# Mutations in a minibinder designed against a sensor histidine kinase

The target was a sensor histidine kinase from Actinomycetes, possibly a single domain of it.

Target sequence: EIRELARGLHPSVLSERGLVKALEALVLSAAVPVDLQTEDGPGPDLPEPIGAAAYYVVAEGLANTHKHAGASRVVIRTSTEGETLVVEVFDDGVGGADQEGSGLRGLADRVEALGGTLALESPVGGGTRLVARVPLA

Starting binder sequence: SSEEEREFMLEDMVSVVANVLRMIENGISKETIWQWLENSADIFEEYFEEIPEAEGLIEAFFEFIEELIERQ

Modelled complex:
């Protein structure tokens, strides 16, 4: 239990190999097919707090997919729009989630502390989309 | 280092086996498990590039995983 907790909270992969490799590790443990799109994402110089926030947005998005969504597929995308990192997790599940019911308060606080925003869009029957926008400057 | 990359590759292989077995145990359809495997295989293309001598092992590993899925 303690070993699992120590390994699961902030994996050494993130600090040792960077965000893309840490996200790949999450993909290899997902219970649904994941399309990971990091080609347009930030380079290796990403500040550690921003990388950690991106990692946790993806981890939480995947956890919510497993818990609530009935999804057959997830898309995870990292991109840079100007000076903003954008992290998206979209599933094709049943939708209808809301932000309070999805346990996202702590994650939103972390993202907002970096000057960013966290938003959830989950129309009934339209899947669930979790989006974080974090300024890089 | 090359040894460090081999360790990462082996860890990823263990993760694939563990996750496929978990999906089978949980009744996930063969089609979904296969799709998951196809989407995950790009991760191993980097290992092909970093450890060229591992090509045969990687190929045999994915053949083994395919058999595991097909026999459920």
């Amino acid at each position: 239990e303690i070993r699992e907790l120590a390994r699961g909270l902030h994996p050494s992969v993130l600090s040792e190999r960077g965000l893309v490799k840490a996200l790949e590790a999450l993909v290899l443990s997902a219970a649904v097919p994941v399309d990971l799109q990091t080609e347009d994402g930030p380079g290796p110089d990403l500040p550690e707090p921003i990388g950690a926030a991106a990692y946790y947005v993806v981890a939480e998005g995947l956890a919510n997919t497993h818990k609530h969504a009935g999804a057959s597929r997830v898309v995870i995308r990292t991109s840079t729009e100007g000076e903003t990192l954008v992290v998206e997790v979209f599933d094709d599940g049943v939708g209808g989630a809301d932000q309070e019911g999805s346990g996202l308060r702590g994650l939103a606080d972390r993202v907002e502390a970096l000057g960013g925003t966290l938003a959830l869009e989950s129309p009934v029957g339209g899947g669930t989309r979790l989006v974080a926008r974090v300024p890089l400057a | 280092s090359s040894e460090e990359e081999r360790e990462f590759m082996l860890e990823d292989m263990v993760s694939v086996v563990a996750n496929v077995l978990r999906m089978i145990e949980n009744g996930i359809s063969k089609e979904t498990i296969w799709q998951w495997l196809e989407n995950s295989a790009d991760i191993f293309e980097e290992y092909f590039e970093e450890i060229p001598e591992a090509e045969g092992l990687i190929e045999a590993f994915f053949e083994f995983i395919e058999e595991l899925i097909e026999r459920q």

All structures and effects on binding described here came from computational prediction, not from laboratory measurement.

Mutant 1. Y47N, in the binder's second helix, was strongly disfavored by the calculation relative to the starting design. Y47 had only grazed target R17, yet with asparagine there the binder could not be placed reliably. So light a contact did not explain the loss, although the large ring may have helped support the binder's own structure.

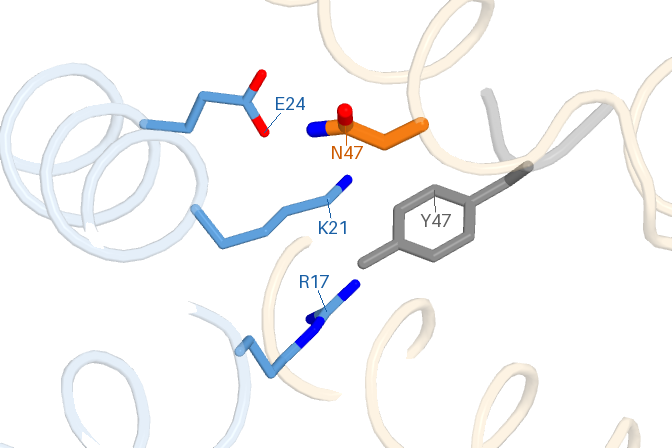
Y47N overlaid on the earlier pose near target R17, K21 and E24, with the old side chain gray, the new one orange and target residues blue. The close-ups each come from a single predicted structure, whose polar contacts are dashed; the text counts only contacts that most of the models share.

Mutant 2. W36S, also in the second helix, was disfavored. The tryptophan had hydrogen-bonded to the backbone of target V27 and A30 while resting against L28 and P33, and the mutant had no dependable binding pose. Serine was probably too short to reach that backbone or cover the nonpolar surface around it.

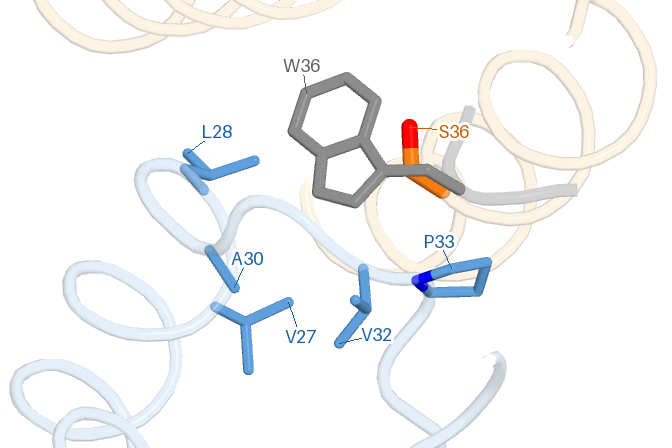
W36S overlaid on the earlier pose, with target V27, L28, A30, V32 and P33.

Mutant 3. The calculation favored E46K, which became the running best. In the second helix, E46 had formed a salt bridge with target K21 while lying near the like-charged E24. Lysine reversed the arrangement, pairing with E24 and sitting near K21. Elsewhere, binder E11 gained a salt bridge with target R17. Since the local exchange looked even, the benefit may have come from better pairing geometry or from that additional bridge.

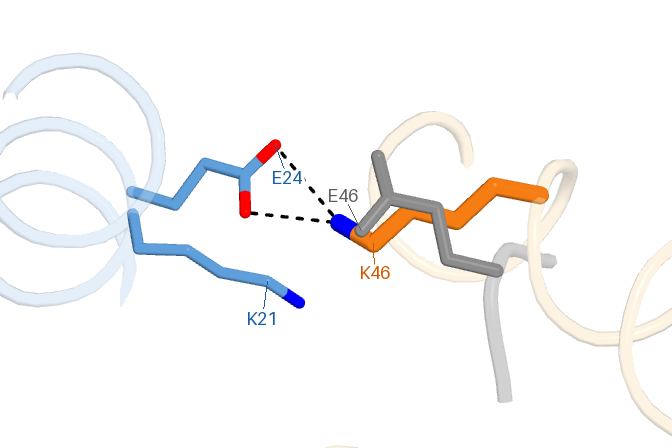
E46K beside target K21 and E24.

Mutant 4. S15T, in the first helix, was disfavored relative to the running best. Both serine and threonine touched target L28, but the mutant lost the contact of binder N19 with L28 and the bridge from binder E11 to target R17. Threonine branches close to the backbone, and its extra methyl group may have nudged the helix out of its close fit.

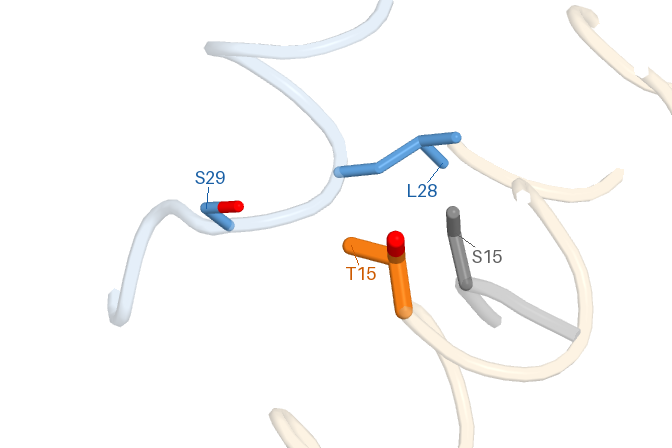
S15T with target L28 and S29.

Mutant 5. V20T/I24L was neither favored nor disfavored, and was not carried forward. These first-helix positions had no consistent contact with the target before or after mutation. Target R17 changed salt-bridge partners from binder E11 to D12, an exchange of one acid for another that fitted the unchanged outcome.

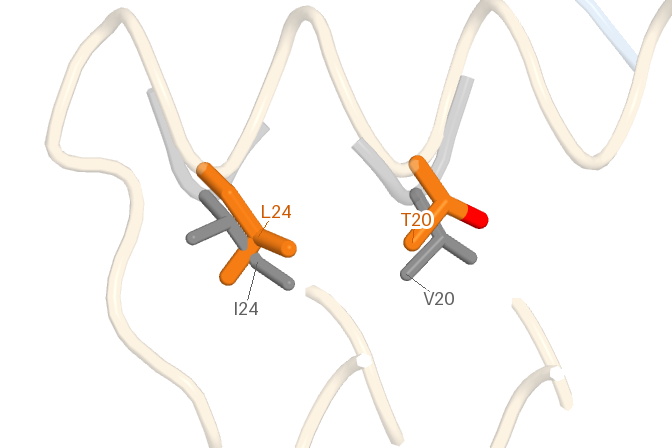
V20T/I24L, with no target residue near enough to be drawn.

Mutant 6. The calculation strongly disfavored E11W. From the first helix, E11 had formed a salt bridge with target R17, and with tryptophan in its place the position of the binder became uncertain. A bulky, neutral ring was presumably a poor substitute for a carboxylate facing arginine.

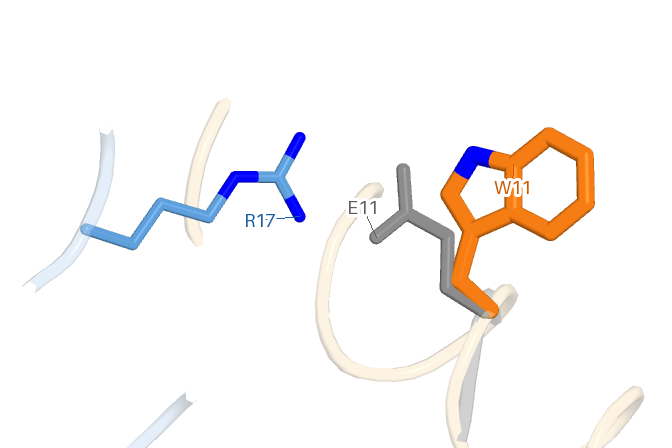
E11W overlaid on the earlier pose, next to target R17.

Mutant 7. N19A was also heavily disfavored. This first-helix asparagine had hydrogen-bonded to the backbone of target L28 and A30 and lain against L28 and S29, where a target helix ends in a loop. The mutant gave no trustworthy complex. Helix ends expose backbone groups that need hydrogen-bond partners, a need that an amide can meet and the methyl group of alanine cannot.

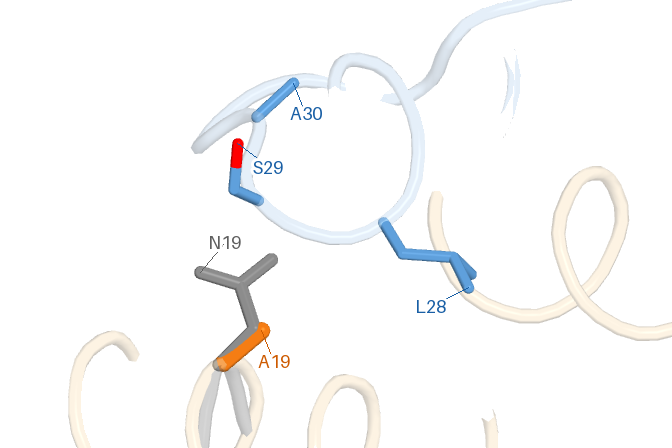
N19A overlaid on the earlier pose, with target L28, S29 and A30.

Mutant 8. R22K was disfavored by a wide margin. R22, in the first helix, had hydrogen-bonded to the backbone of target S29, and the lysine mutant could not be docked with certainty. Because the positive charge was preserved, the likely loss was the reach and geometry of arginine's flat guanidinium group.

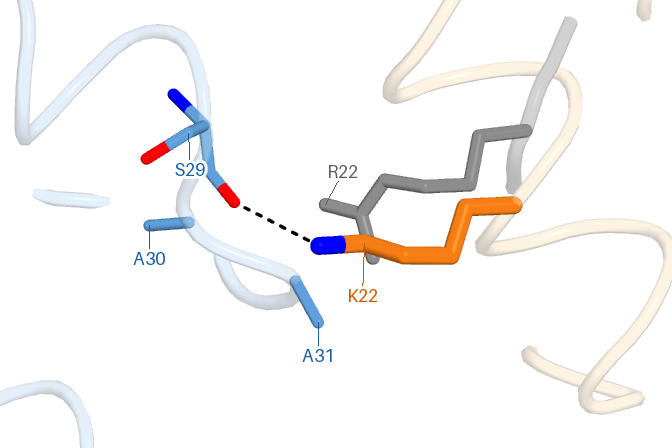
R22K near target S29, A30 and A31.

Mutant 9. F8V/K46L, with one mutation in each helix, was strongly disfavored. F8 had leaned against target R17 and K21, and K46 had paired with target E24 while lying near K21. No reliable pose remained. Valine offered less surface and leucine could not form a salt bridge, but their separate effects could not be told apart.

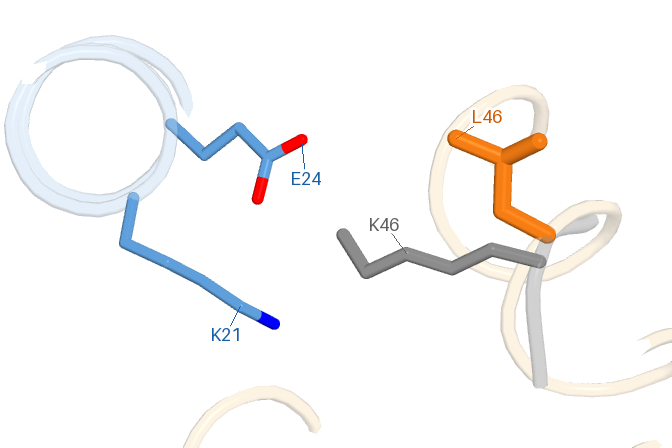
K46L from the double mutant overlaid on the earlier pose, with target K21 and E24.

Mutant 10. W36S, now made in the design carrying K46, was strongly disfavored. It again removed the ring that bonded to the backbone of target V27 and A30 and covered L28 and P33, and again the pose was uncertain. The charge change at position 46 evidently did not make up for the tryptophan.

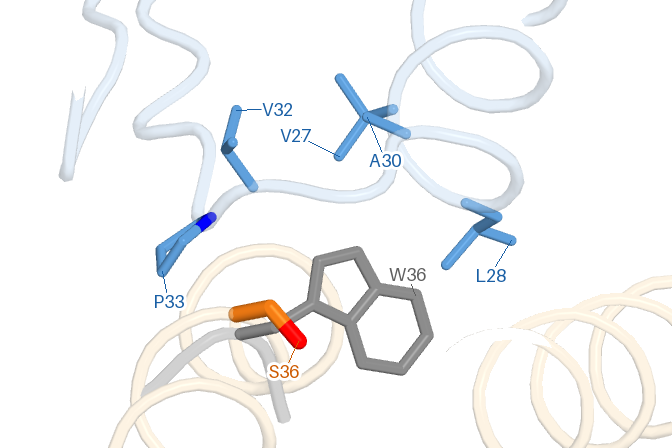
W36S overlaid on the pose of the K46 design, with target V27, L28, A30, V32 and P33.

Mutant 11. F8E/N26E, both in the first helix, was favored and became the running best. Where F8 had rested against target R17 and K21, E8 only brushed them, and position 26 stayed clear of the target. Binder D12 gained a salt bridge with K21. Added negative charge plausibly suited this basic patch, though neither mutation could be credited alone. An aromatic ring at position 8 was at least dispensable in this combination.

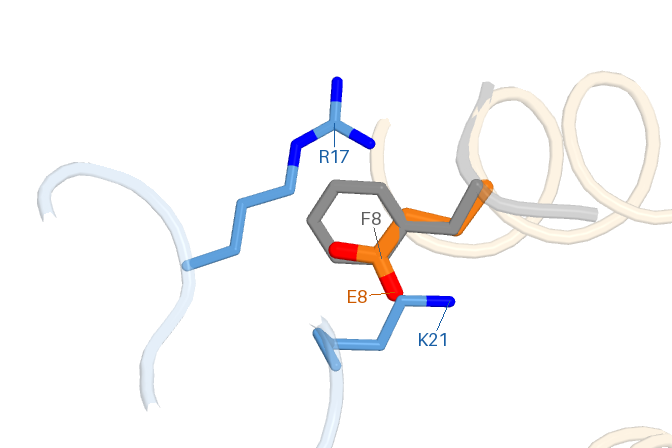
F8E from the double mutant, with target R17 and K21.

Mutant 12. The calculation heavily disfavored Q35E. In the second helix, Q35 had lain against target P33, and the glutamate mutant had no well-defined placement. The two side chains are almost the same size, so the likely problem was charge, which is costly to shield from water against a nonpolar proline ring.

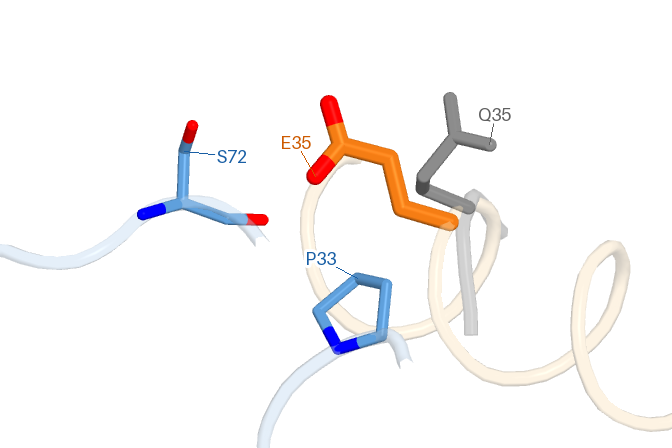
Q35E overlaid on the earlier pose, with target P33 and S72.

Mutant 13. W36K was strongly disfavored and left the binding mode unresolved. Lysine is long and can donate hydrogen bonds, but it did not stand in for tryptophan at the backbone of target V27 and A30 or against L28 and P33. Together with the serine results, this suggested that the site needed a broad, rigid ring along with a donor.

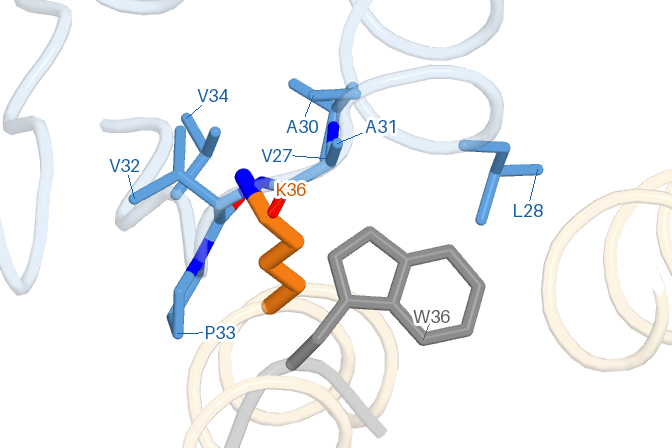
W36K overlaid on the earlier pose, with target V27, L28 and A30 through V34.

Mutant 14. F44I was favored by the calculation and joined the running best. Neither residue at this second-helix position touched the target consistently, but binder E8 settled against target R17 and binder V16 against L28. The effect was probably indirect, with the smaller side chain letting the binder's helices adjust and present their surface better.

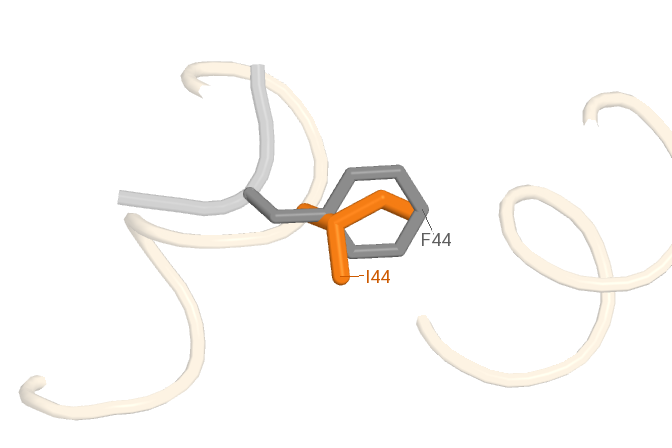
F44I, with no target residue near enough to be drawn.

Mutant 15. S40K was disfavored by a large margin. This second-helix serine had made only glancing contact with target V27 and L28, and lysine left the binder without a convincing pose. A light contact need not mean spare room, and a long, charged side chain probably crowded this nonpolar part of the interface.

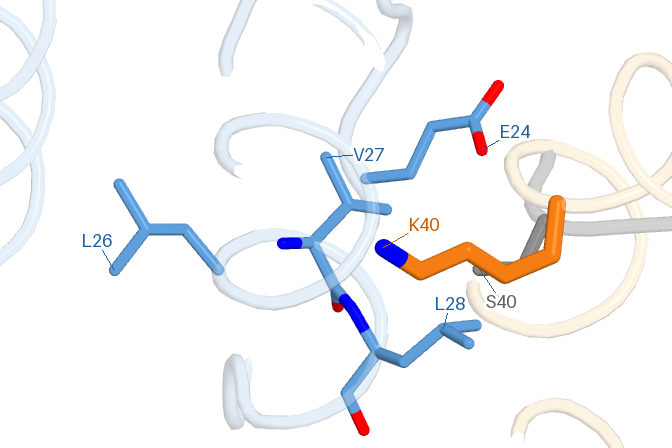
S40K overlaid on the earlier pose, with target E24, L26, V27 and L28.

Mutant 16. I43L was strongly disfavored as well. From the second helix, I43 had fitted against target E24, V27 and L28, whereas the leucine mutant could not be positioned with confidence. The two residues are hydrophobic isomers, so the result pointed to shape, with isoleucine's branch near the backbone apparently suiting this surface.

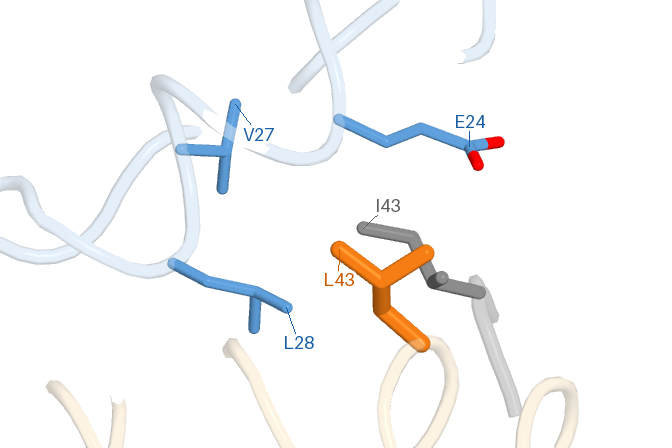
I43L with target E24, V27 and L28.

Mutant 17. The calculation strongly disfavored W36S/N39F, both in the second helix. F39 spread across target P33, V34, D35 and R73, where N39 had touched only V34. S36 touched target A31 and V32 but lost the tryptophan's backbone hydrogen bonds and its contacts with L28 and P33. Binder T32 and Q35 also came away from P33. Given the earlier results, losing W36 was the likely cause, though the effect of F39 alone remained unknown.

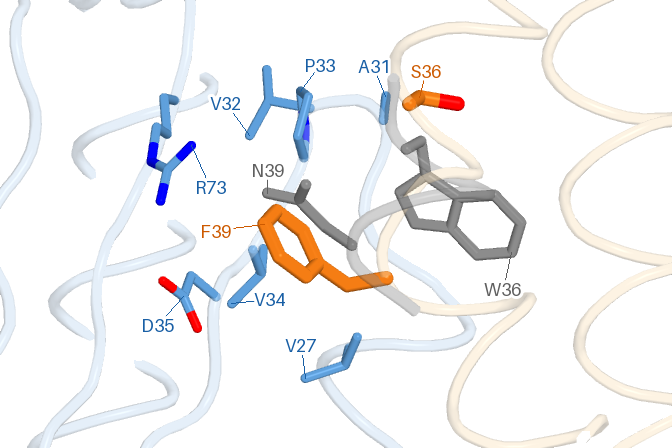
W36S/N39F with target V27, A31, V32, P33, V34, D35 and R73.

Mutant 18. N39L was favored and became the running best. Asparagine had touched only target V34, while leucine extended the contact to P33 and D35, where the loop enters a strand. With W36 still in place, the nonpolar side chain probably widened the neighboring hydrophobic patch.

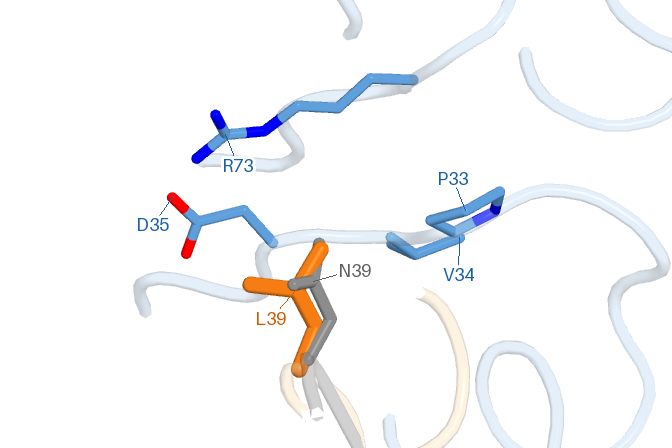
N39L with target P33, V34, D35 and R73.

The best design overall was mutant 18, which carried F8E/N26E/N39L/F44I/E46K. The calculation strongly favored it over the starting design and modelled its interface with confidence.

Final binder sequence: SSEEEREEMLEDMVSVVANVLRMIEEGISKETIWQWLELSADIIEKYFEEIPEAEGLIEAFFEFIEELIERQ

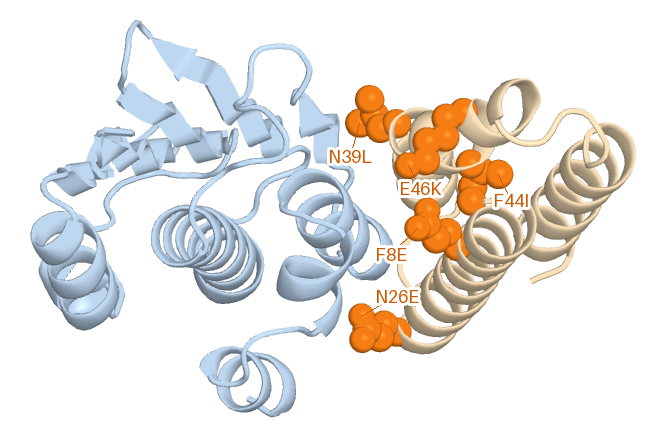
The final complex, with the target pale blue, the binder pale orange and side chains that differ from the start as orange spheres.

Against this target, the predictions favored a binder that gripped the helix end and loop running from V27 to P33. Binder W36 supplied both a large ring and backbone hydrogen bonding, while the amide of N19 and the guanidinium of R22 engaged the backbone from the other helix. Around them, target L28 was covered by a small S15, by V16 and by the branched I43. Target P33 was met by uncharged T32, Q35 and L39, and A31 by binder M23. Away from the target, isoleucine was preferred to phenylalanine at binder position 44.

At the charged end of the interface, the predictions favored complementary partners. In the final model, binder E8 and E11 paired with target R17, binder D12 with K21, and binder K46 with E24. Binder Y47 also hydrogen-bonded to K21, making it a more direct participant than it had first appeared.

The changes to avoid, by these predictions, were removing W36, N19 or Y47, trading the acid at position 11 for a bulky ring, placing an acid at 35, and putting a long, charged residue at 40. Even the conservative mutations S15T, R22K and I43L were disfavored, suggesting that the center of this site called for exact side-chain shape as well as the appropriate chemistry.